# Side-chain swaps in a minibinder against Trypanosoma FliJ

The starting design is a three-helix minibinder of 77 residues, modelled against a largely helical surface of the flagellar FliJ protein from Trypanosoma.

Target sequence, possibly one domain of the protein: MPRPNKGGEAQQQVRTEHIVRLEVQRRHAKGLLRVFDTMIGDLDDQLMYVAQFKKEWLQHRKELEAARQQIIAEELTQREKREEAYLQALAELARGKKKSTKVERSTSLSITRED

Starting binder: SEEFRRRTRKLRKDTKKLIKYLDMEDEEESKLEIDELQDKITEAIDNMAKTLIKGKGLPVEESDEIVEETADAAENQ

A model of the two together, with the target as the first chain:
Amino acid sequence: MPRPNKGGEAQQQVRTEHIVRLEVQRRHAKGLLRVFDTMIGDLDDQLMYVAQFKKEWLQHRKELEAARQQIIAEELTQREKREEAYLQALAELARGKKKSTKVERSTSLSITRED
Amino acid sequence: SEEFRRRTRKLRKDTKKLIKYLDMEDEEESKLEIDELQDKITEAIDNMAKTLIKGKGLPVEESDEIVEETADAAENQ
Repeated sequence: MPRPNKGGEAQQQVRTEHIVRLEVQRRHAKGLLRVFDTMIGDLDDQLMYVAQFKKEWLQHRKELEAARQQIIAEELTQREKREEAYLQALAELARGKKKSTKVERSTSLSITRED
Repeated sequence: SEEFRRRTRKLRKDTKKLIKYLDMEDEEESKLEIDELQDKITEAIDNMAKTLIKGKGLPVEESDEIVEETADAAENQ
């Protein structure tokens, strides 16, 4: 029972990547604070640092969402693999009586998922 | 100034809080909190930029363009 790690390991790596990227953003926020402590009164510099931080922040959000969607897609693929294996086991049970039937399960599953 | 410094500290605090939620083992239970916090951080950045743009006497309704041009100019330096 204590082996639920295959999907969990992929999610844990996505979480680790999120944490690393958020640490970069945290360092940028600390850098902004330090700049304000030493360069008070320069609106052009303040806008430059905020603009750079916004650009990096949005890029990191975009990359994190893409990684999450990749994990979801991989989970759906594994779910399809388990379902296909189950249907094949049922077909092999029926084949013990020699019905000689061919089944193309993956095509049917693809059609069902057009939502 | 002091308001910008205060907003920068809050941004750092919210980023640390986001890291804590990302460390939770059950991401599905934290998903709404993570999404809300990311949106709050994005809004705070936008509001800081708008405040600075207004302080320079520039049109706030053009803030996205001004921010993008500013970031591009800094990157090309």

Binder helix 1 runs along target residues including L22, R26, L33 and F36. Helix 2 follows the target from L43 to R61, and helix 3 lies beside target L47 to K55. All structures and binding outcomes here are computer predictions, not measurements. Each step makes one swap in the template, the best design so far.

## Step 1: A74L

Binder A74, in helix 3, rests against target M48 and Q52. With leucine here, predicted binding is weaker, and the template stays. The variant cannot be placed reliably on the target, perhaps because this close approach leaves little room for a larger side chain.

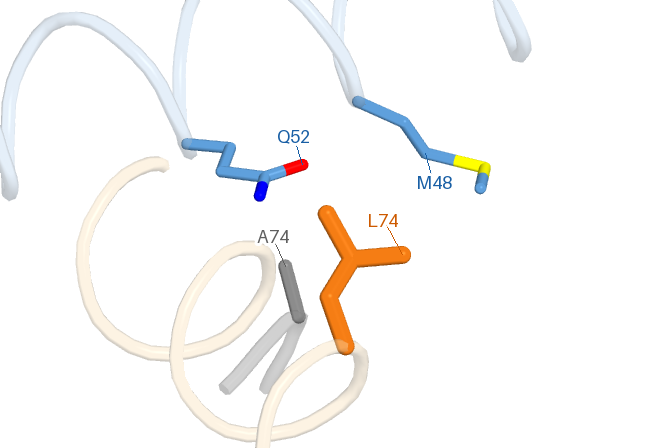
A74L beside target M48 and Q52, with the old side chain gray, the new one orange and target residues blue. Here and below, any dashes link polar atoms that lie close in one sampled model; a bond that most other predictions lack is treated as absent in the text.

## Step 2: L52Y

In helix 2, binder L52 nestles among target Q46, L47 and V50. Tyrosine comes out far behind in the prediction. No dependable bound arrangement emerges, which suggests that a bulky ring with a polar tip fits this mostly nonpolar patch poorly.

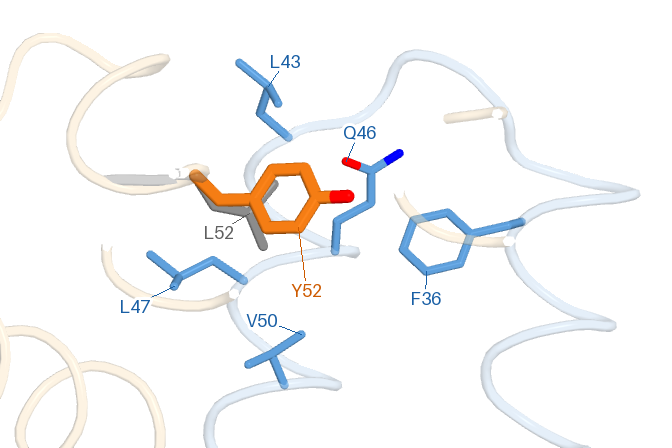
L52Y laid onto the template's pose, near target Q46, L47 and V50.

## Step 3: L18I

Binder L18, in helix 1, touches target L22. The swap to isoleucine is predicted to boost binding, and it joins the template.

I18 meets target W57 instead. Binder T15 and I19 gain contact with target L33, and I19 also reaches target K30, while binder L22 leaves target L22. Isoleucine matches leucine in size but branches nearer the backbone, so its shape may seat helix 1 more favorably.

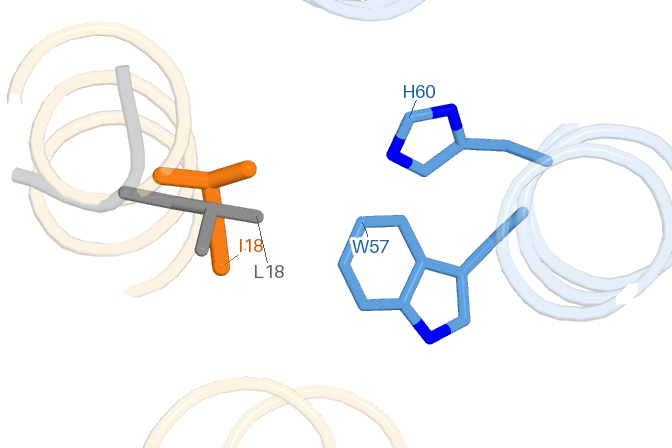
L18I near target W57 and H60, with the old binder laid onto the new pose.

## Step 4: D26I

Binder D26, at the end of helix 1, has no lasting partner on the target. Isoleucine leaves predicted binding about the same, so the template keeps aspartate. I26 does reach target L22 and E23, a reminder that added contact need not mean a better design.

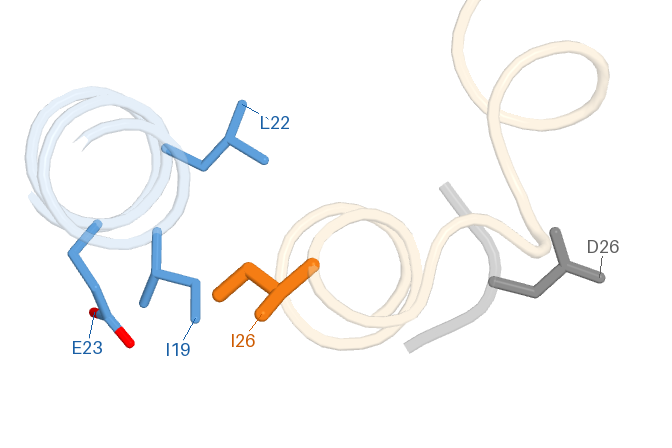
D26I near target I19, L22 and E23, with the old binder laid onto the new pose.

## Step 5: D46V

Binder D46, in helix 2, forms a salt bridge with target K54. Valine is expected to hurt binding badly, and the variant finds no convincing position on the target. The likely cause is that an uncharged side chain cannot pair with the lysine.

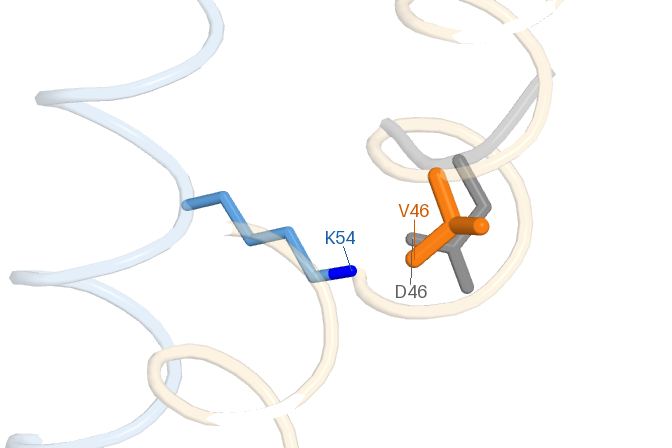
D46V laid onto the template's pose, beside target K54.

## Step 6: I66E

In helix 3, binder I66 only grazes target L47. Predicted binding is far weaker with glutamate, and the complex becomes uncertain. So faint a contact does not explain the loss; isoleucine may instead help hold the binder's own helices together.

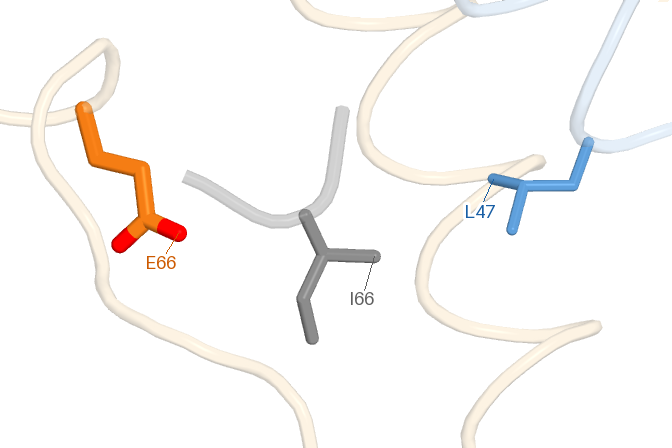
I66E laid onto the template's pose, beside target L47.

## Step 7: L22F

Binder L22, in helix 1, now lies against target R26 and L64. Phenylalanine comes out far ahead in the prediction, making L18I/L22F the template.

F22 contacts target L22, Q25, R26, F53 and W57, with a backbone hydrogen bond to R26. Further along, binder F4, R7 and R12 pick up target I40, L43 and L33 respectively. Binder F4 leaves target Q46 and V50, and binder T8 leaves target M39. The broad ring probably fills a hydrophobic space between the target's helices, where it finds aromatic neighbors.

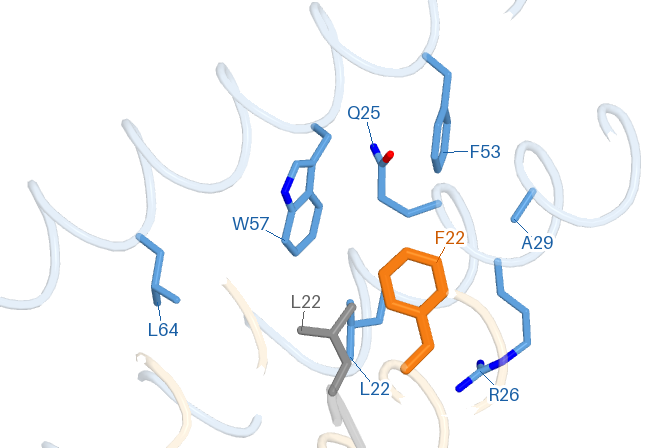
L22F among target L22, Q25, R26, F53, W57 and L64.

## Step 8: I66V

Binder I66 still just brushes target L47, and valine shortens it by one carbon. This is predicted to diminish binding sharply, and no reliable placement results. Again the contacts offer no explanation. Since valine is also nonpolar, the exact size of isoleucine may matter within the binder.

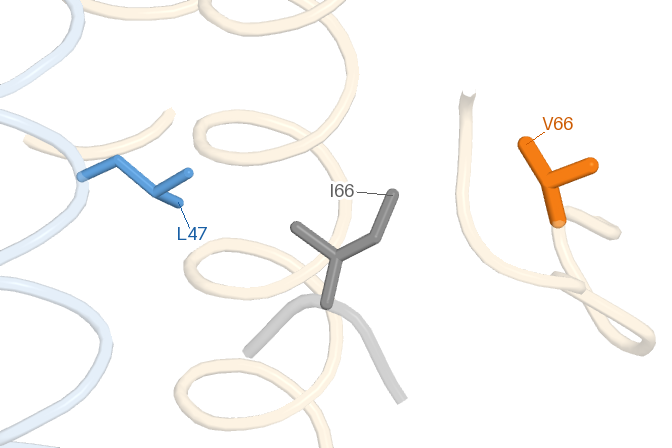
I66V laid onto the template's pose, next to target L47.

## Step 9: L52V

This swap puts a smaller side chain where binder L52 meets target Q46, L47 and V50. The variant comes out behind in the prediction. V52 keeps Q46 and L47 but loses V50, although binder K56 gains contact with target L47. Valine seems too short to span the patch.

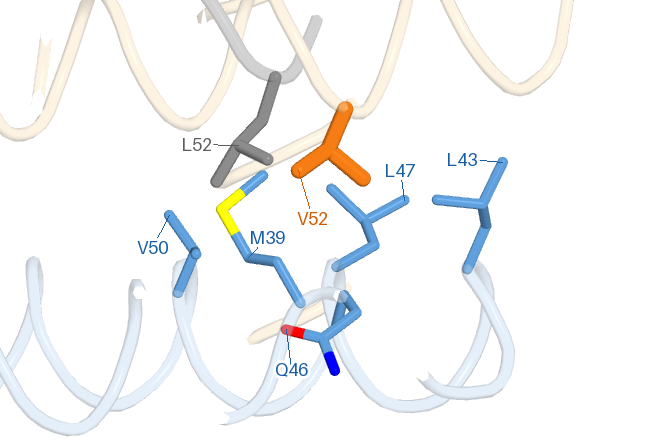
L52V with target L43, Q46, L47 and V50.

## Step 10: L11S

In the template, binder L11 of helix 1 leans on target F36. With serine, predicted binding is much weaker. S11 hardly reaches the ring, the binder shifts, and its F4, R7 and R12 lose target I40, L43 and L33. Leucine's nonpolar bulk likely steadies this end of the helix.

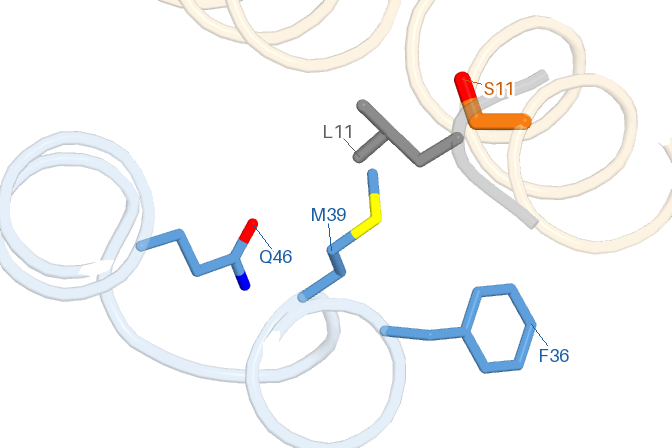
L11S with target F36, M39 and Q46.

## Step 11: L11V

Valine next replaces binder L11 against target F36. It is expected to hurt binding, though less than serine. V11 retains the F36 contact, so nonpolar character appears to do part of the job, with leucine's reach or stronger helix preference perhaps supplying the rest.

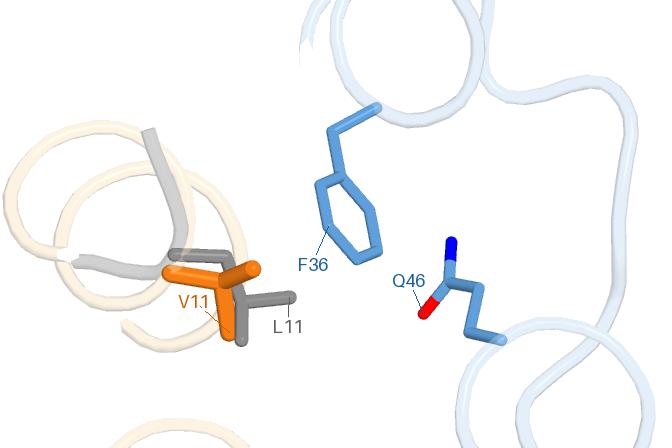
L11V with target F36 and Q46.

## Step 12: D26W

In the present template, binder D26 makes a salt bridge with target R26. Tryptophan is predicted to diminish binding.

W26 lies against target R15 and H18, with a backbone hydrogen bond to R15. Contacts rearrange along helix 1, and binder F22 loses both target F53 and its hydrogen bond to target R26. Accommodating the large ring may pull F22 partly out of its seat.

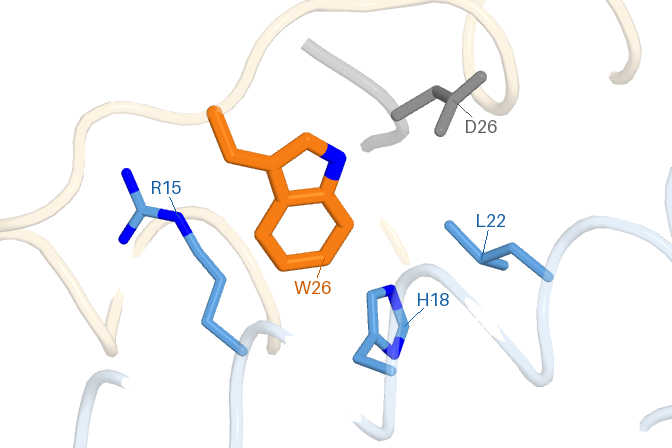
D26W near target R15, H18 and L22, with the old binder laid onto the new pose.

## Step 13: I41A

Binder I41, in helix 2, touches target W57. Trimming it to alanine makes little difference to predicted binding, and the template keeps isoleucine. A41 still meets W57, while binder F4 trades target I40 for M39. The extra bulk at position 41 seems dispensable.

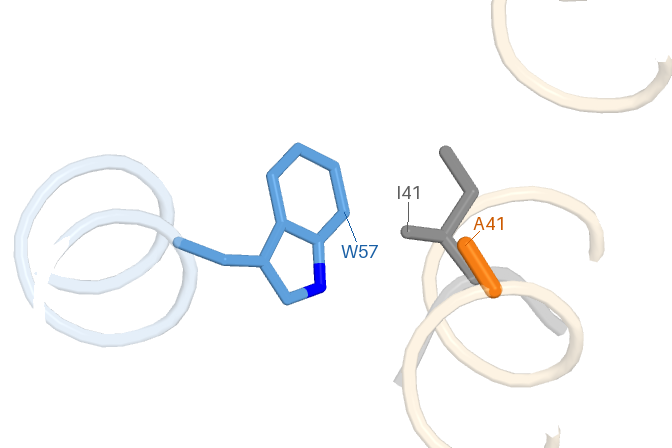
I41A beside target W57.

## Step 14: L52F

Phenylalanine takes the place of binder L52 among target Q46, L47 and V50. Predicted binding is far weaker.

F52 keeps those partners and adds target L43, but the binder moves. It gains contacts with target R15, L22 and R68, while its F4, R7 and R12 lose target I40, L43 and L33. Taken with tyrosine and valine, this suggests a space sized for leucine.

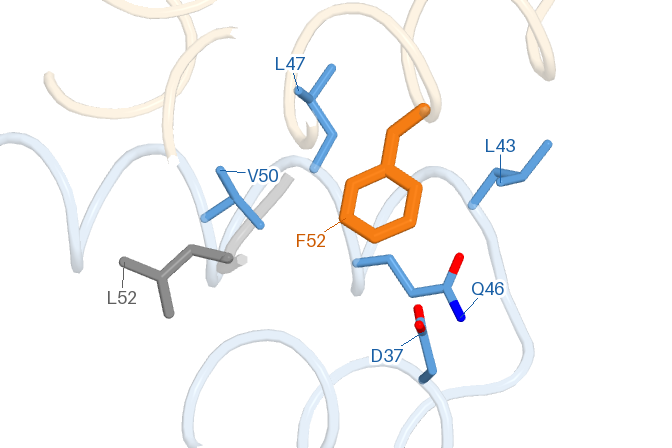
L52F near target L43, Q46, L47 and V50, with the old binder laid onto the new pose.

## Step 15: D26I

Isoleucine again replaces binder D26, now in a template that carries F22 and pairs the aspartate with target R26. The swap is expected to help binding, and the template becomes L18I/L22F/D26I.

I26 contacts target I19, L22 and E23 and makes a backbone hydrogen bond to target R15. Target R26 loses its hydrogen bond with binder F22 but gains binder I19 and D23 as neighbors. Unlike tryptophan, isoleucine leaves F22 against target F53. The contrast with step 4 suggests that F22 positions the helix so that isoleucine becomes useful.

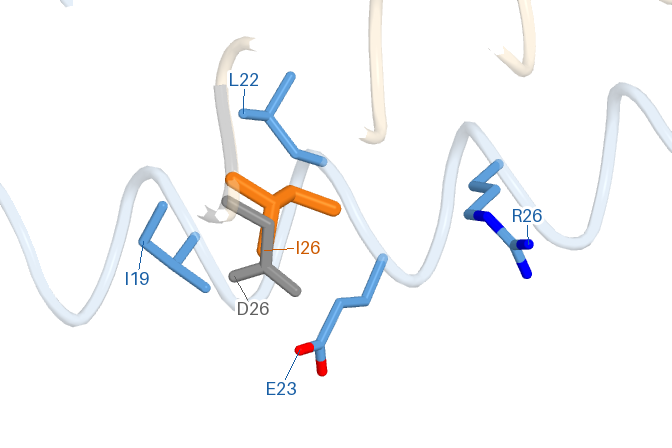
D26I with target I19, L22, E23 and R26.

## Step 16: F4M

Binder F4, early in helix 1, rests on the target loop at I40 and G41. Methionine comes out about level in the prediction and is not carried forward. M4 keeps I40 and loses G41, so this edge of the interface apparently does not require a ring.

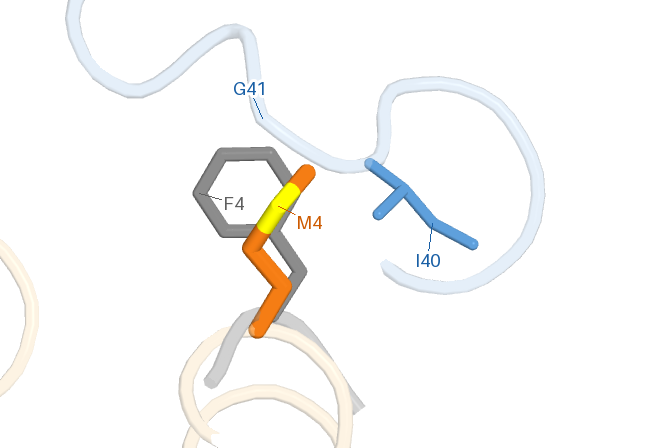
F4M beside target I40 and G41.

## Step 17: T42I

Binder T42, in helix 2, hydrogen-bonds to target W57 and R61. Isoleucine is predicted to diminish binding greatly.

I42 touches target W57 and L58, but its side chain cannot form hydrogen bonds. Binder D35 also loses its salt bridge to target R68, binder Q38 its backbone hydrogen bond to target R61, and binder R12 its packing against target D37. Threonine's hydroxyl probably anchors a wider polar network.

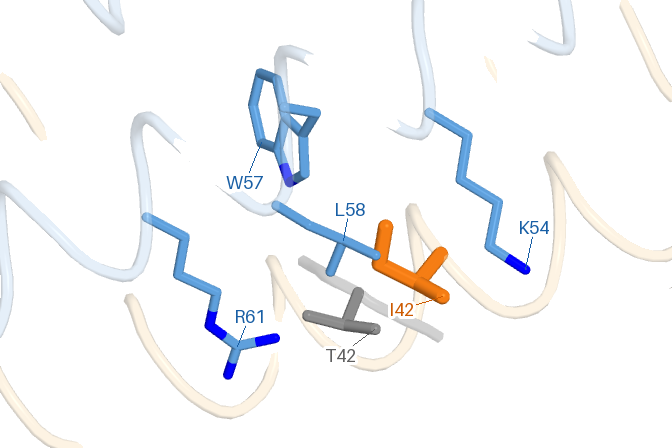
T42I near target W57, L58 and R61, with the old binder laid onto the new pose.

## Step 18: T42D

Aspartate brings a negative charge to where binder T42 bonds with target W57 and R61. It falls far behind in the prediction, with no trustworthy bound structure. Despite the nearby arginine, polarity alone seems insufficient, and threonine's particular geometry may be what counts.

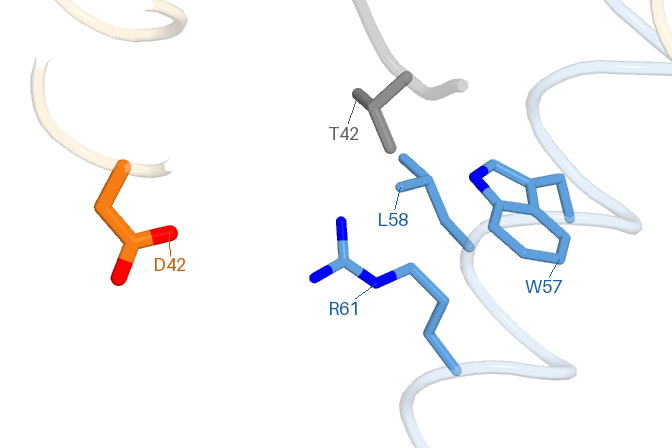
T42D laid onto the template's pose, near target W57, L58 and R61.

## Step 19: Q38W

Binder Q38, in helix 2, lies against target W57 and R61 and hydrogen-bonds to the arginine. With tryptophan, predicted binding is much weaker, and the template stands.

W38 touches target W57, R61 and L64 without those hydrogen bonds. Binder F4, R7 and T15 also lose target I40, L43 and A29. The ring likely both breaks the polar pairing and unsettles helix 1.

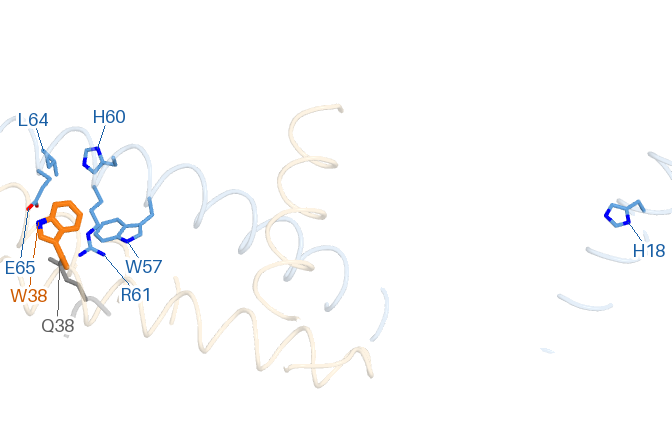
Q38W with target W57, H60, R61 and L64.

## The final design: L18I/L22F/D26I

The best design carries L18I/L22F/D26I, all in helix 1. It comes out far ahead of the start in the prediction, and its interface is modelled with confidence.

Final binder: SEEFRRRTRKLRKDTKKIIKYFDMEIEEESKLEIDELQDKITEAIDNMAKTLIKGKGLPVEESDEIVEETADAAENQ

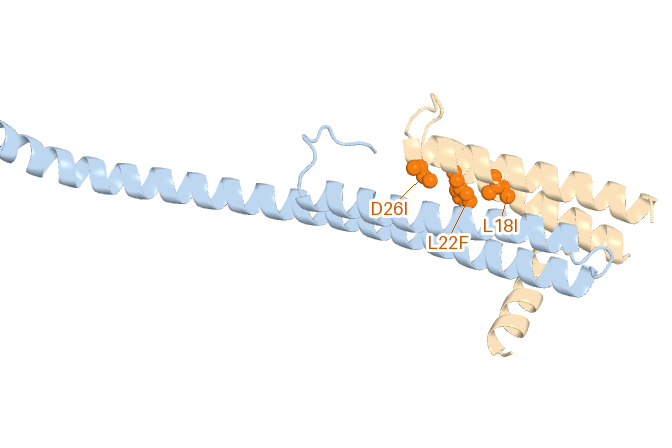
The final complex, with the target pale blue, the binder pale orange and the L18I/L22F/D26I side chains as orange spheres.

## What this target wants from a binder

On helix 1, the predictions favor nonpolar side chains of particular shapes. The largest gain comes from phenylalanine at binder position 22, reaching target F53 and W57. Isoleucine suits position 18 and, with F22 present, position 26. Leucine at 11 covers target F36.

On helix 2, they favor keeping the polar pairings: binder Q38 with target R61, binder T42 with target W57 and R61, and binder D46 with target K54. Position 52 does best with leucine against target Q46, L47 and V50. On helix 3, binder I66 and the small A74 are worth preserving, whereas positions 4 and 41 elsewhere tolerate the nonpolar alternatives tried.

The predictions argue against rings at binder position 52, tryptophan at 26 or 38, leucine at 74, smaller side chains at 11, 52 or 66, and a negative charge at 42 or 66. They also disfavor trading the hydrogen bonds and salt bridge at 38, 42 and 46 for nonpolar bulk.